# Designing a minibinder for a GDSL esterase/lipase 1-like protein

The site on this GDSL esterase/lipase 1-like protein from Anacardiaceae posed a mixed chemical problem. It combined helices rich in aromatic and aliphatic side chains, a scattering of charges, and a strand with backbone groups available for hydrogen bonding. An 88-residue minibinder had to cover the nonpolar surface while accommodating the polar groups.

Target sequence: MPDVRERTNEIEVDCVERFMRHATLHNSFLSTVLEQFAHKHPDFKYALFDYYNALRNRTLHPTEYGFKVGNVACCGTGALNGHGCSSTEEPFNLCDDRNEYVFFDGGHTSDRANFQLAELMWRGPKDVTGPHYNVEMLFNL

Starting binder: MDDDDIDELIDELIDEIKDVPDRVLEELDDDDDDDDEDDLSDSPFLDIVTAILVPRKQNPKKKKFTFLEPNYDFDDNKIYIRVGTFDA

A model of the two together, with the target as the first chain:
Amino acid sequence: MPDVRERTNEIEVDCVERFMRHATLHNSFLSTVLEQFAHKHPDFKYALFDYYNALRNRTLHPTEYGFKVGNVACCGTGALNGHGCSSTEEPFNLCDDRNEYVFFDGGHTSDRANFQLAELMWRGPKDVTGPHYNVEMLFNL
Amino acid sequence: MDDDDIDELIDELIDEIKDVPDRVLEELDDDDDDDDEDDLSDSPFLDIVTAILVPRKQNPKKKKFTFLEPNYDFDDNKIYIRVGTFDA
Repeated sequence: MPDVRERTNEIEVDCVERFMRHATLHNSFLSTVLEQFAHKHPDFKYALFDYYNALRNRTLHPTEYGFKVGNVACCGTGALNGHGCSSTEEPFNLCDDRNEYVFFDGGHTSDRANFQLAELMWRGPKDVTGPHYNVEMLFNL
Repeated sequence: MDDDDIDELIDELIDEIKDVPDRVLEELDDDDDDDDEDDLSDSPFLDIVTAILVPRKQNPKKKKFTFLEPNYDFDDNKIYIRVGTFDA
């Protein structure tokens, strides 16, 4: 989220990279635990939706997902526009086209990003919602 | 499997998920720089949000799901799991 990066401008690139490796490993082990659990309990059905990687991919590669800007919010102040959106006490920036932004403000994804994420949860491929099911498949069981 | 059986399995799954933080740290031991320098546990961006969605069978015409939202806390190396339900 942009407000995190702006409020922690002192965070070194190495710290961000360590967090991303930690998160990736966490999700990998979580996926392994779920697979082993499902093998032990064949009637147990689940979908695993990876919000972290879906947002990370859009943040890092916005044009591949139909955005112009991935790491700066449409509305706010500061280096990444990560805070102060709609402040009545101080002026703030507002971009011309929020549909070109992954993040609307420092704490919220844009409506277009929210639509993409909901579509991924419902109909996403195996690498986004787990190896066996998305929510649409579970709904239709 | 009925909803009572699903609840028991979810409790068992939660216990198994709680082992994940120690396994991650063992894999990262050559990058052990986050001892006391970074406190990122309260950041919205750094909340690792993954959702595990489990269908319930109590009412087949009204599809309900239990979600498990594991969230890793860097300060104490533990997972806190939010559990709830939603209608699909």

All structures were computed, and every change in binding reflects a model's assessment of the predicted interface rather than a measurement.

In the starting model, the binder's first helix lay against the target's L25, F29, L30, L34 and F37. Binder residues 49 to 53 paired with the backbone in and beside the target's A47–F49 strand. Each mutant was built from, and compared with, the best design so far, called the incumbent.

## Mutant 1: L9T and A51V

This pair was predicted to be harmless. In the binder's first helix, the smaller threonine kept leucine's contacts with target F37 and F44 but lost H41. In the first strand, valine preserved the backbone hydrogen bond to target F49 and added packing against it. The changes may have offset each other, and the starting design remained the incumbent.

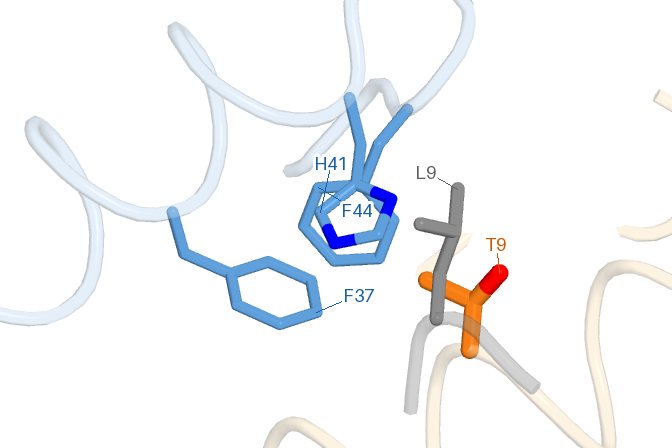
Binder mutation L9T beside target F37, H41 and F44, with the old side chain gray, the new one orange and target residues blue. Each close-up shows one of several predicted models, with close polar atoms joined by dashes; the discussion ignores those that don't recur across predictions.

## Mutant 2: L40M and K63Q

The calculation neither favored nor disfavored these mutations, and they were not kept. Methionine in the binder's second helix reached target F19, while binder L46 lost contact with that ring. Glutamine at loop position 63 still packed against target F139 but lacked lysine's hydrogen bond to its backbone, suggesting that this bond was dispensable.

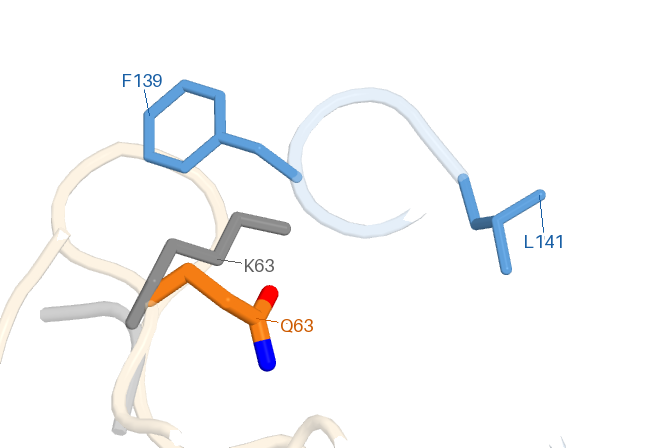
Binder mutation K63Q with target F139 and L141.

## Mutant 3: T50A and F65V

Predicted stability was essentially unchanged, so the incumbent stood. The pose shifted, and binder position 50 exchanged a hydrogen bond to target N27 and packing on L30 and L48 for a backbone bond to A47. In the binder's second strand, valine retained only target F139 from the V135, L138 and F139 patch covered by phenylalanine.

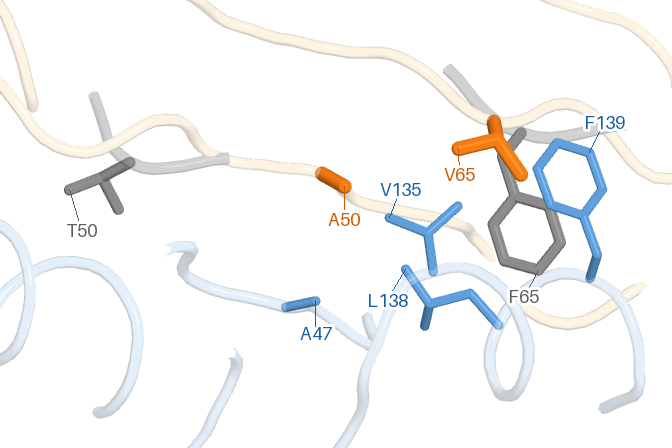
Binder mutations T50A and F65V with target A47, V135, L138 and F139, the old binder laid onto the new pose.

## Mutant 4: E12Q and F65M

This combination also left the complex about as stable in the calculation, and was set aside. Glutamine in the binder's first helix packed on target F37 as glutamate had, while methionine reached V135 and F139 but not L138. Together with mutant 3, this suggested that binder position 65 did not need an aromatic ring.

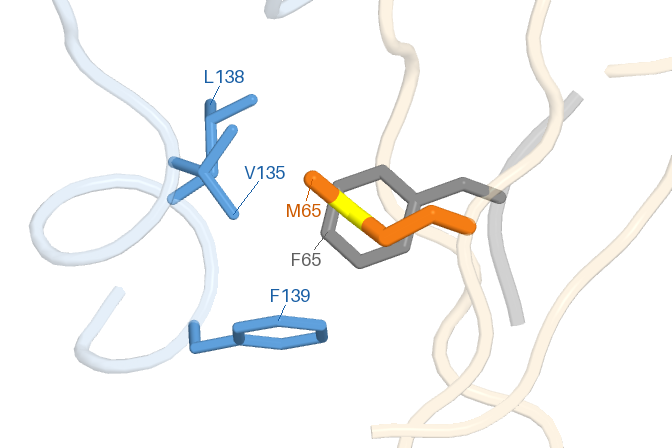
Binder mutation F65M with target V135, L138 and F139.

## Mutant 5: D35I and P44I

These mutations were predicted to stabilize the complex. Both lay in binder loops that had contributed little: D35 had no persistent contact, and P44 only grazed target D3. Now I35 packed against target R18, whose long side chain offers nonpolar surface, and I44 against F19. The added burial plausibly outweighed the loss of binder T50's hydrogen bond to target N27, although neither isoleucine was tested alone. This mutant became the incumbent.

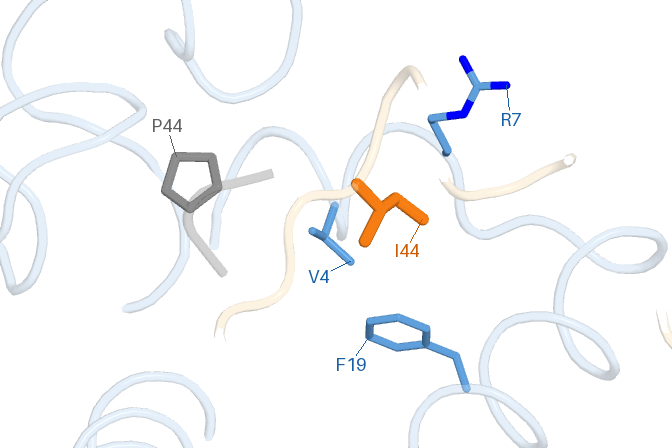
Binder mutation P44I with target V4, R7 and F19, the old binder laid onto the new pose.

## Mutant 6: L9I and T50V

The calculation disfavored this pair, and it was dropped. Isoleucine kept target F37 and H41 but lost F44, as did binder V54. Position 50 left target L30 and L48, packing instead on M121 and V135 and bonding to the A47 backbone. Since alanine had formed that same bond without a net penalty, the bond alone was an unlikely explanation.

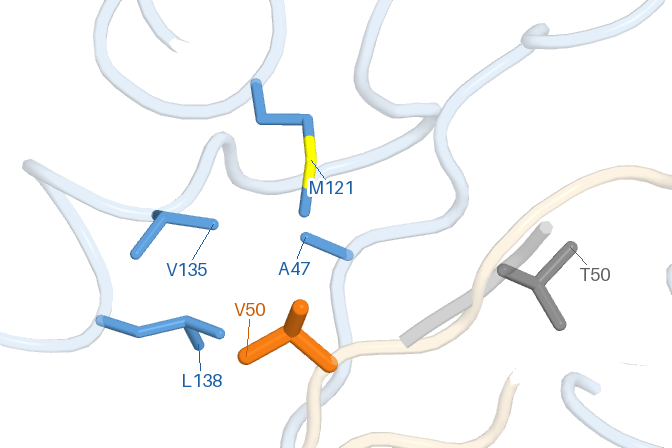
Binder mutation T50V with target A47, M121, V135 and L138, the old binder laid onto the new pose.

## Mutant 7: D31E and F45S

These loop mutations were predicted to be harmful and were not retained. Neither original residue had a persistent contact, whereas E31 brushed target R21 and S45 packed on target Y51. Binder L40 lost its contact with target C15, but the contacts gave no clear explanation.

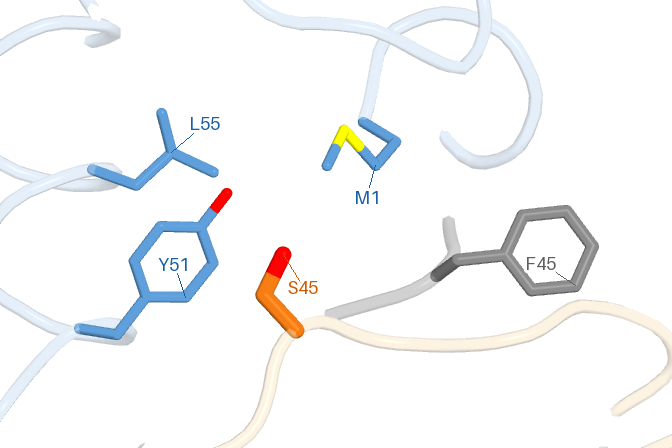
Binder mutation F45S with target M1, Y51 and L55, the old binder laid onto the new pose.

## Mutant 8: L9I and D31E

Combined, these mutations were predicted to destabilize the complex, leaving the incumbent in place. The longer acid at binder position 31 formed a salt bridge with target R21. However, the pose shifted, I9 again missed target F44, and binder L13 and E27 lost target L34 and F29, respectively. Poorer helix packing may have outweighed the ion pair. Both mutations appeared only in disfavored pairs, so their separate effects remained unresolved.

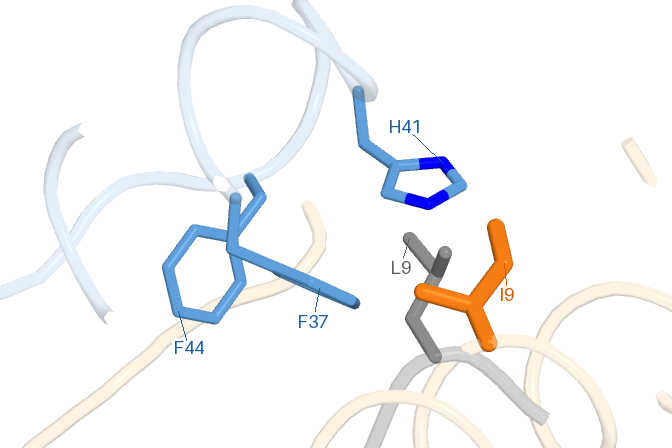
Binder mutation L9I with target F37, H41 and F44.

## Mutant 9: V20I and D42K

This mutant was disfavored by the calculation and discarded. In the binder's first helix, isoleucine added target L30 and V33 to valine's contacts with H26 and F29. Position 42, in the second helix, made no lasting contact with either charge. The pose shifted and binder L40 lost target C15, so richer local packing did not mean a better predicted interface.

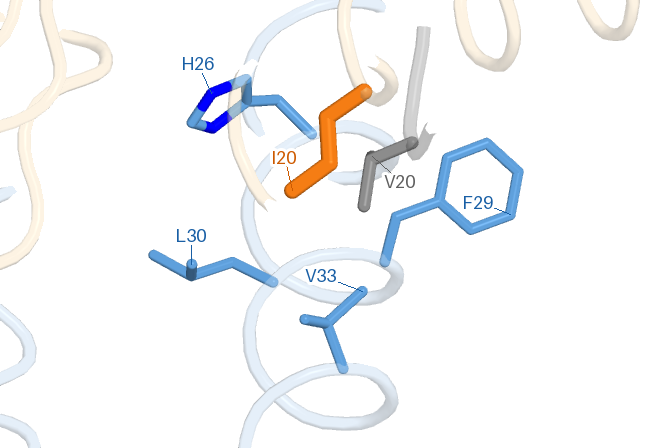
Binder mutation V20I with target H26, F29, L30 and V33.

## Mutant 10: R23F and I52V

The pair was predicted to be harmful and was not adopted. Binder R23 had packed on target F29, but phenylalanine found no stable partner. In the strand, valine kept target L34 and added Y46. As the pose shifted, binder V20 and V24 both lost target H26, suggesting a less well seated first helix.

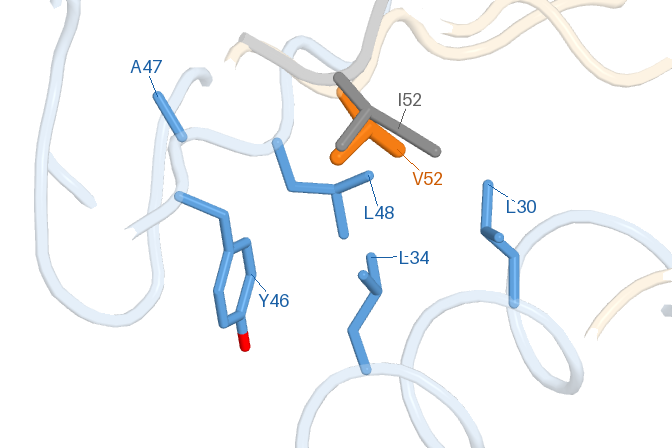
Binder mutation I52V with target L30, L34, Y46, A47 and L48.

## Mutant 11: E12S and L53D

These mutations were predicted to destabilize the complex severely and were rejected. No reliable binding arrangement emerged. Binder E12 had packed on target F37, while L53 had bonded to the A47 backbone and covered M121 and V135. Placing a carboxylate against that nonpolar patch was the likelier problem, because burying charge costs hydration, but serine may have contributed.

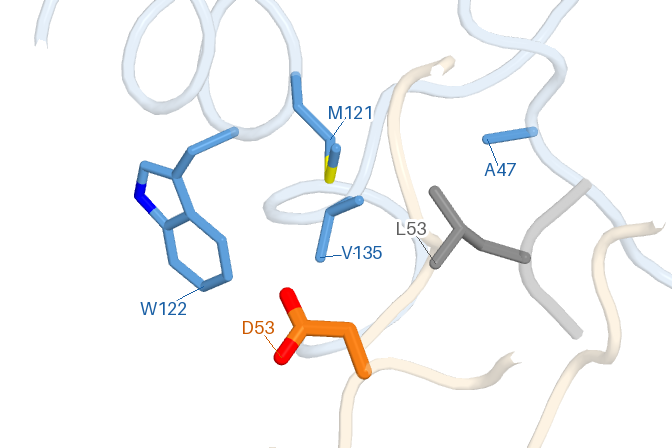
Binder mutation L53D with target A47, M121, W122 and V135, the mutant laid onto the earlier design's pose.

## Mutant 12: M1H and E27G

The calculation strongly disfavored this pair, and the incumbent stayed. Binder M1 had touched target D43, and E27 had packed on L25 and F29; neither replacement held a contact. Glycine both removes a side chain and tends to weaken helices, which may have mattered here, though its effect was not isolated.

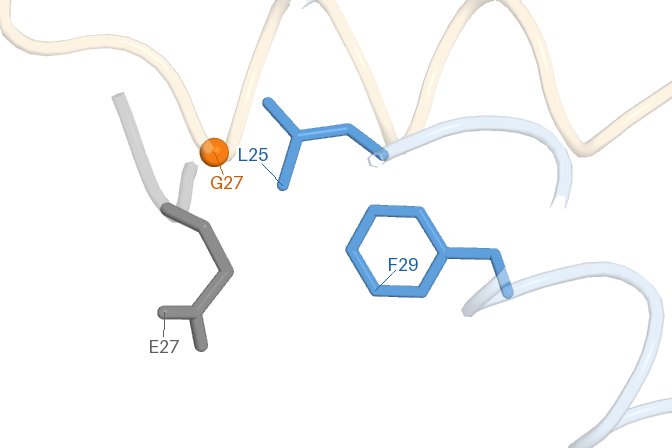
Binder mutation E27G with target L25 and F29.

## Mutant 13: L25A and L53V

These substitutions were predicted to be harmless, though not enough to displace the incumbent. Binder L25 had only skimmed target H22, so alanine gave up little. V53 kept the backbone bond to target A47 and the packing on V135, exchanging M121 for L138. Comparison with mutant 11 suggested that nonpolar character mattered more here than exact size.

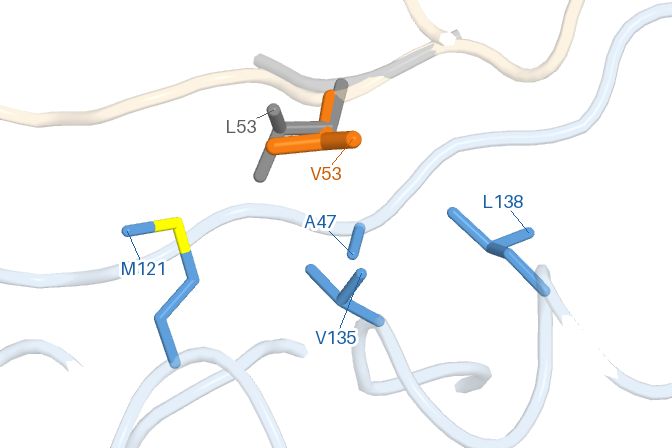
Binder mutation L53V with target A47, M121, V135 and L138.

## Mutant 14: L13E and I17E

This pair was predicted to be very harmful and was abandoned. The model could no longer place the binder with confidence. In its first helix, L13 had packed on target L34, F37 and F44, and I17 on L30. Glutamates probably suited this oily surface poorly and, lying one turn apart, could also have repelled each other.

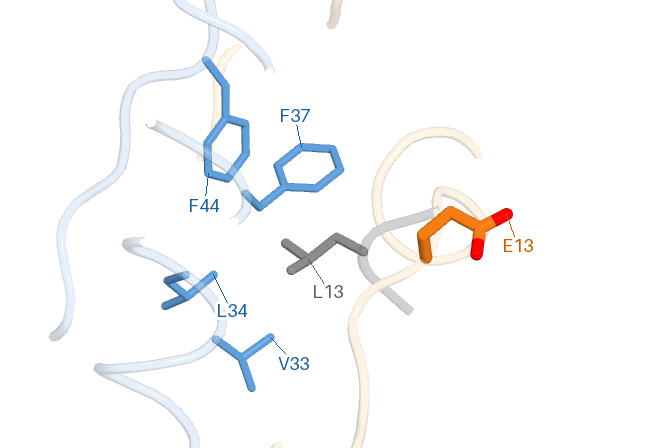
Binder mutation L13E with target V33, L34, F37 and F44.

## Mutant 15: L25V and E37Y

The calculation was indifferent to these mutations, so they were not carried forward. Binder position 25 again lost only its glancing contact with target H22. In the second helix, tyrosine packed on target F19, where glutamate had merely brushed H22. As in mutant 2, a new partner for F19 brought no net predicted gain.

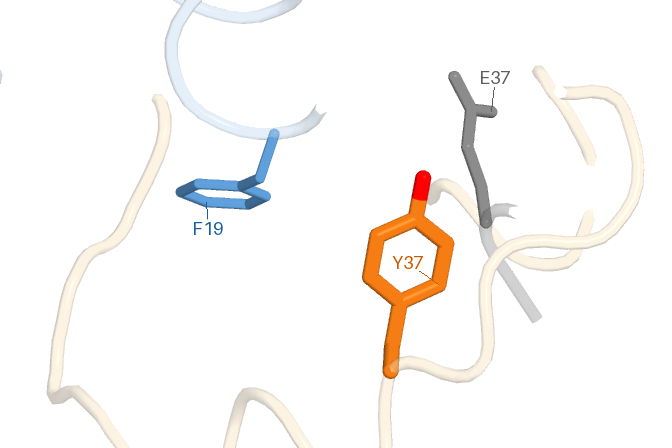
Binder mutation E37Y with target F19, the old binder laid onto the new pose.

## Mutant 16: D32L and D39E

These mutations were predicted to stabilize the complex greatly. Binder D32 had no persistent partner, but leucine at this loop position packed on target R18 and H22. The pose shifted, binder D30 formed salt bridges with target R18 and R21, and the backbone of binder D31 bonded to R18. Position 39, in the second helix, lost a marginal contact with target R7. Leucine may have anchored the loop and positioned its acids, although a contribution from E39 could not be excluded. This mutant became the incumbent.

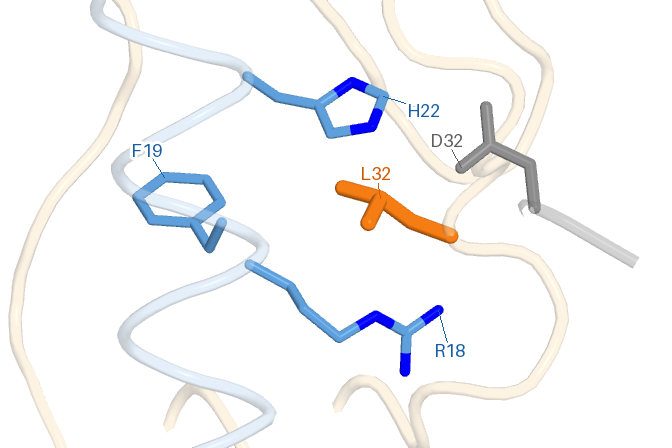
Binder mutation D32L with target R18, F19 and H22, the old binder laid onto the new pose.

## Mutant 17: V49P and I79M

The pair was strongly disfavored by the calculation and was not kept. Methionine in the binder's third strand preserved isoleucine's contact with target H26. Proline packed on target Y51 and Y52, but the backbone bond from binder position 49 moved from Y52 to Y51. Its rigid ring and missing amide hydrogen may have disturbed the adjoining loop, since binder D34 lost its salt bridge to target R18 and binder S43 its bond to N71.

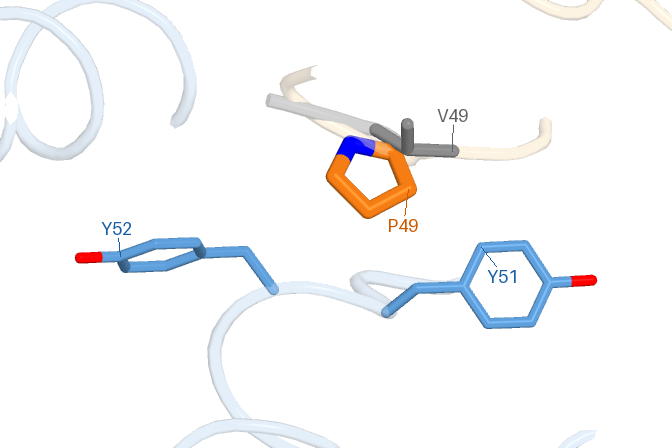
Binder mutation V49P with target Y51 and Y52.

## Mutant 18: T50V and A51S

A large destabilization was predicted, and the incumbent stood. The pose shifted, binder position 50 lost target L30, and position 51 lost both its packing and its backbone bond with target F49. Disrupted strand pairing was a plausible cause. Both mutants containing T50V were disfavored, but each carried another mutation.

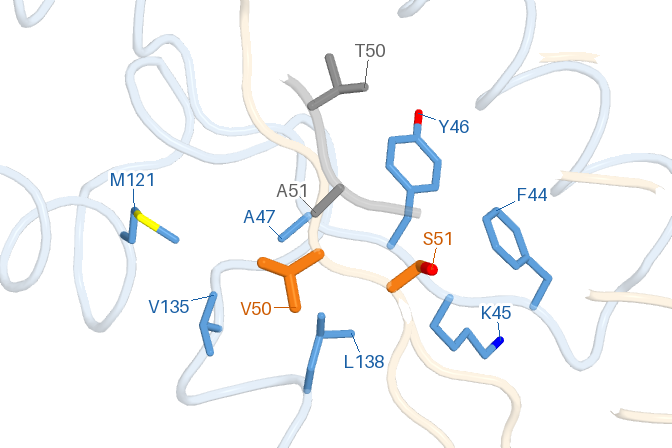
Binder mutations T50V and A51S with target F44, A47, M121 and V135, the old binder laid onto the new pose.

## What the predictions favored

The best design was mutant 16, carrying D32L, D35I, D39E and P44I. It was favored far above the starting binder, and its interface was predicted with confidence.

Final binder: MDDDDIDELIDELIDEIKDVPDRVLEELDDDLDDIDEDELSDSIFLDIVTAILVPRKQNPKKKKFTFLEPNYDFDDNKIYIRVGTFDA

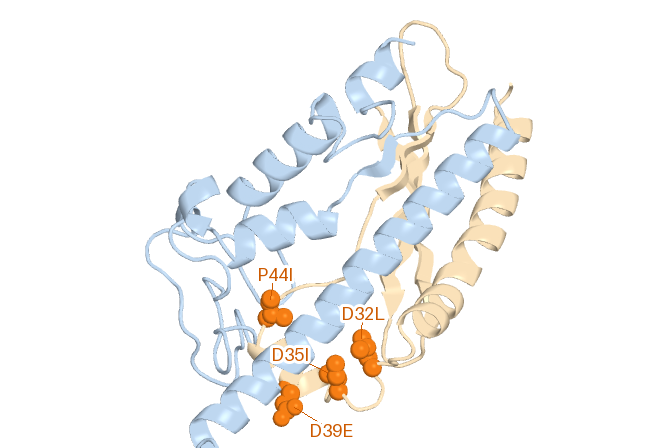
The final complex, with the target pale blue, the binder pale orange and side chains that differ from the start shown as orange spheres.

The predictions favored a nonpolar face on the binder's first helix, with L9, L13 and I17 covering target L30, L34, F37 and F44, and V24 and E27 lying against L25 and F29. They also favored backbone pairing through binder positions 49, 51 and 53, with leucine or valine at 53 facing target V135. Position 65 tolerated smaller nonpolar side chains, and position 25 mattered little.

The predicted gains accompanied aliphatic residues in previously underused loops. In the final model, binder L32 and I35 packed around target R18, and I44 lay against V16 and T59. Nearby, binder D30 and D34 paired with target R18, D30 also reached R21, and binder F45 settled among target residues including V72, L80 and F103.

The calculation disfavored mutants that put acids on the nonpolar contacts at 13, 17 or 53, glycine at 27, proline at 49, or valine at 50, although each was tested with a second mutation. Overall, it favored adding nonpolar loop contacts beside complementary charges while preserving the helix packing and strand pairing.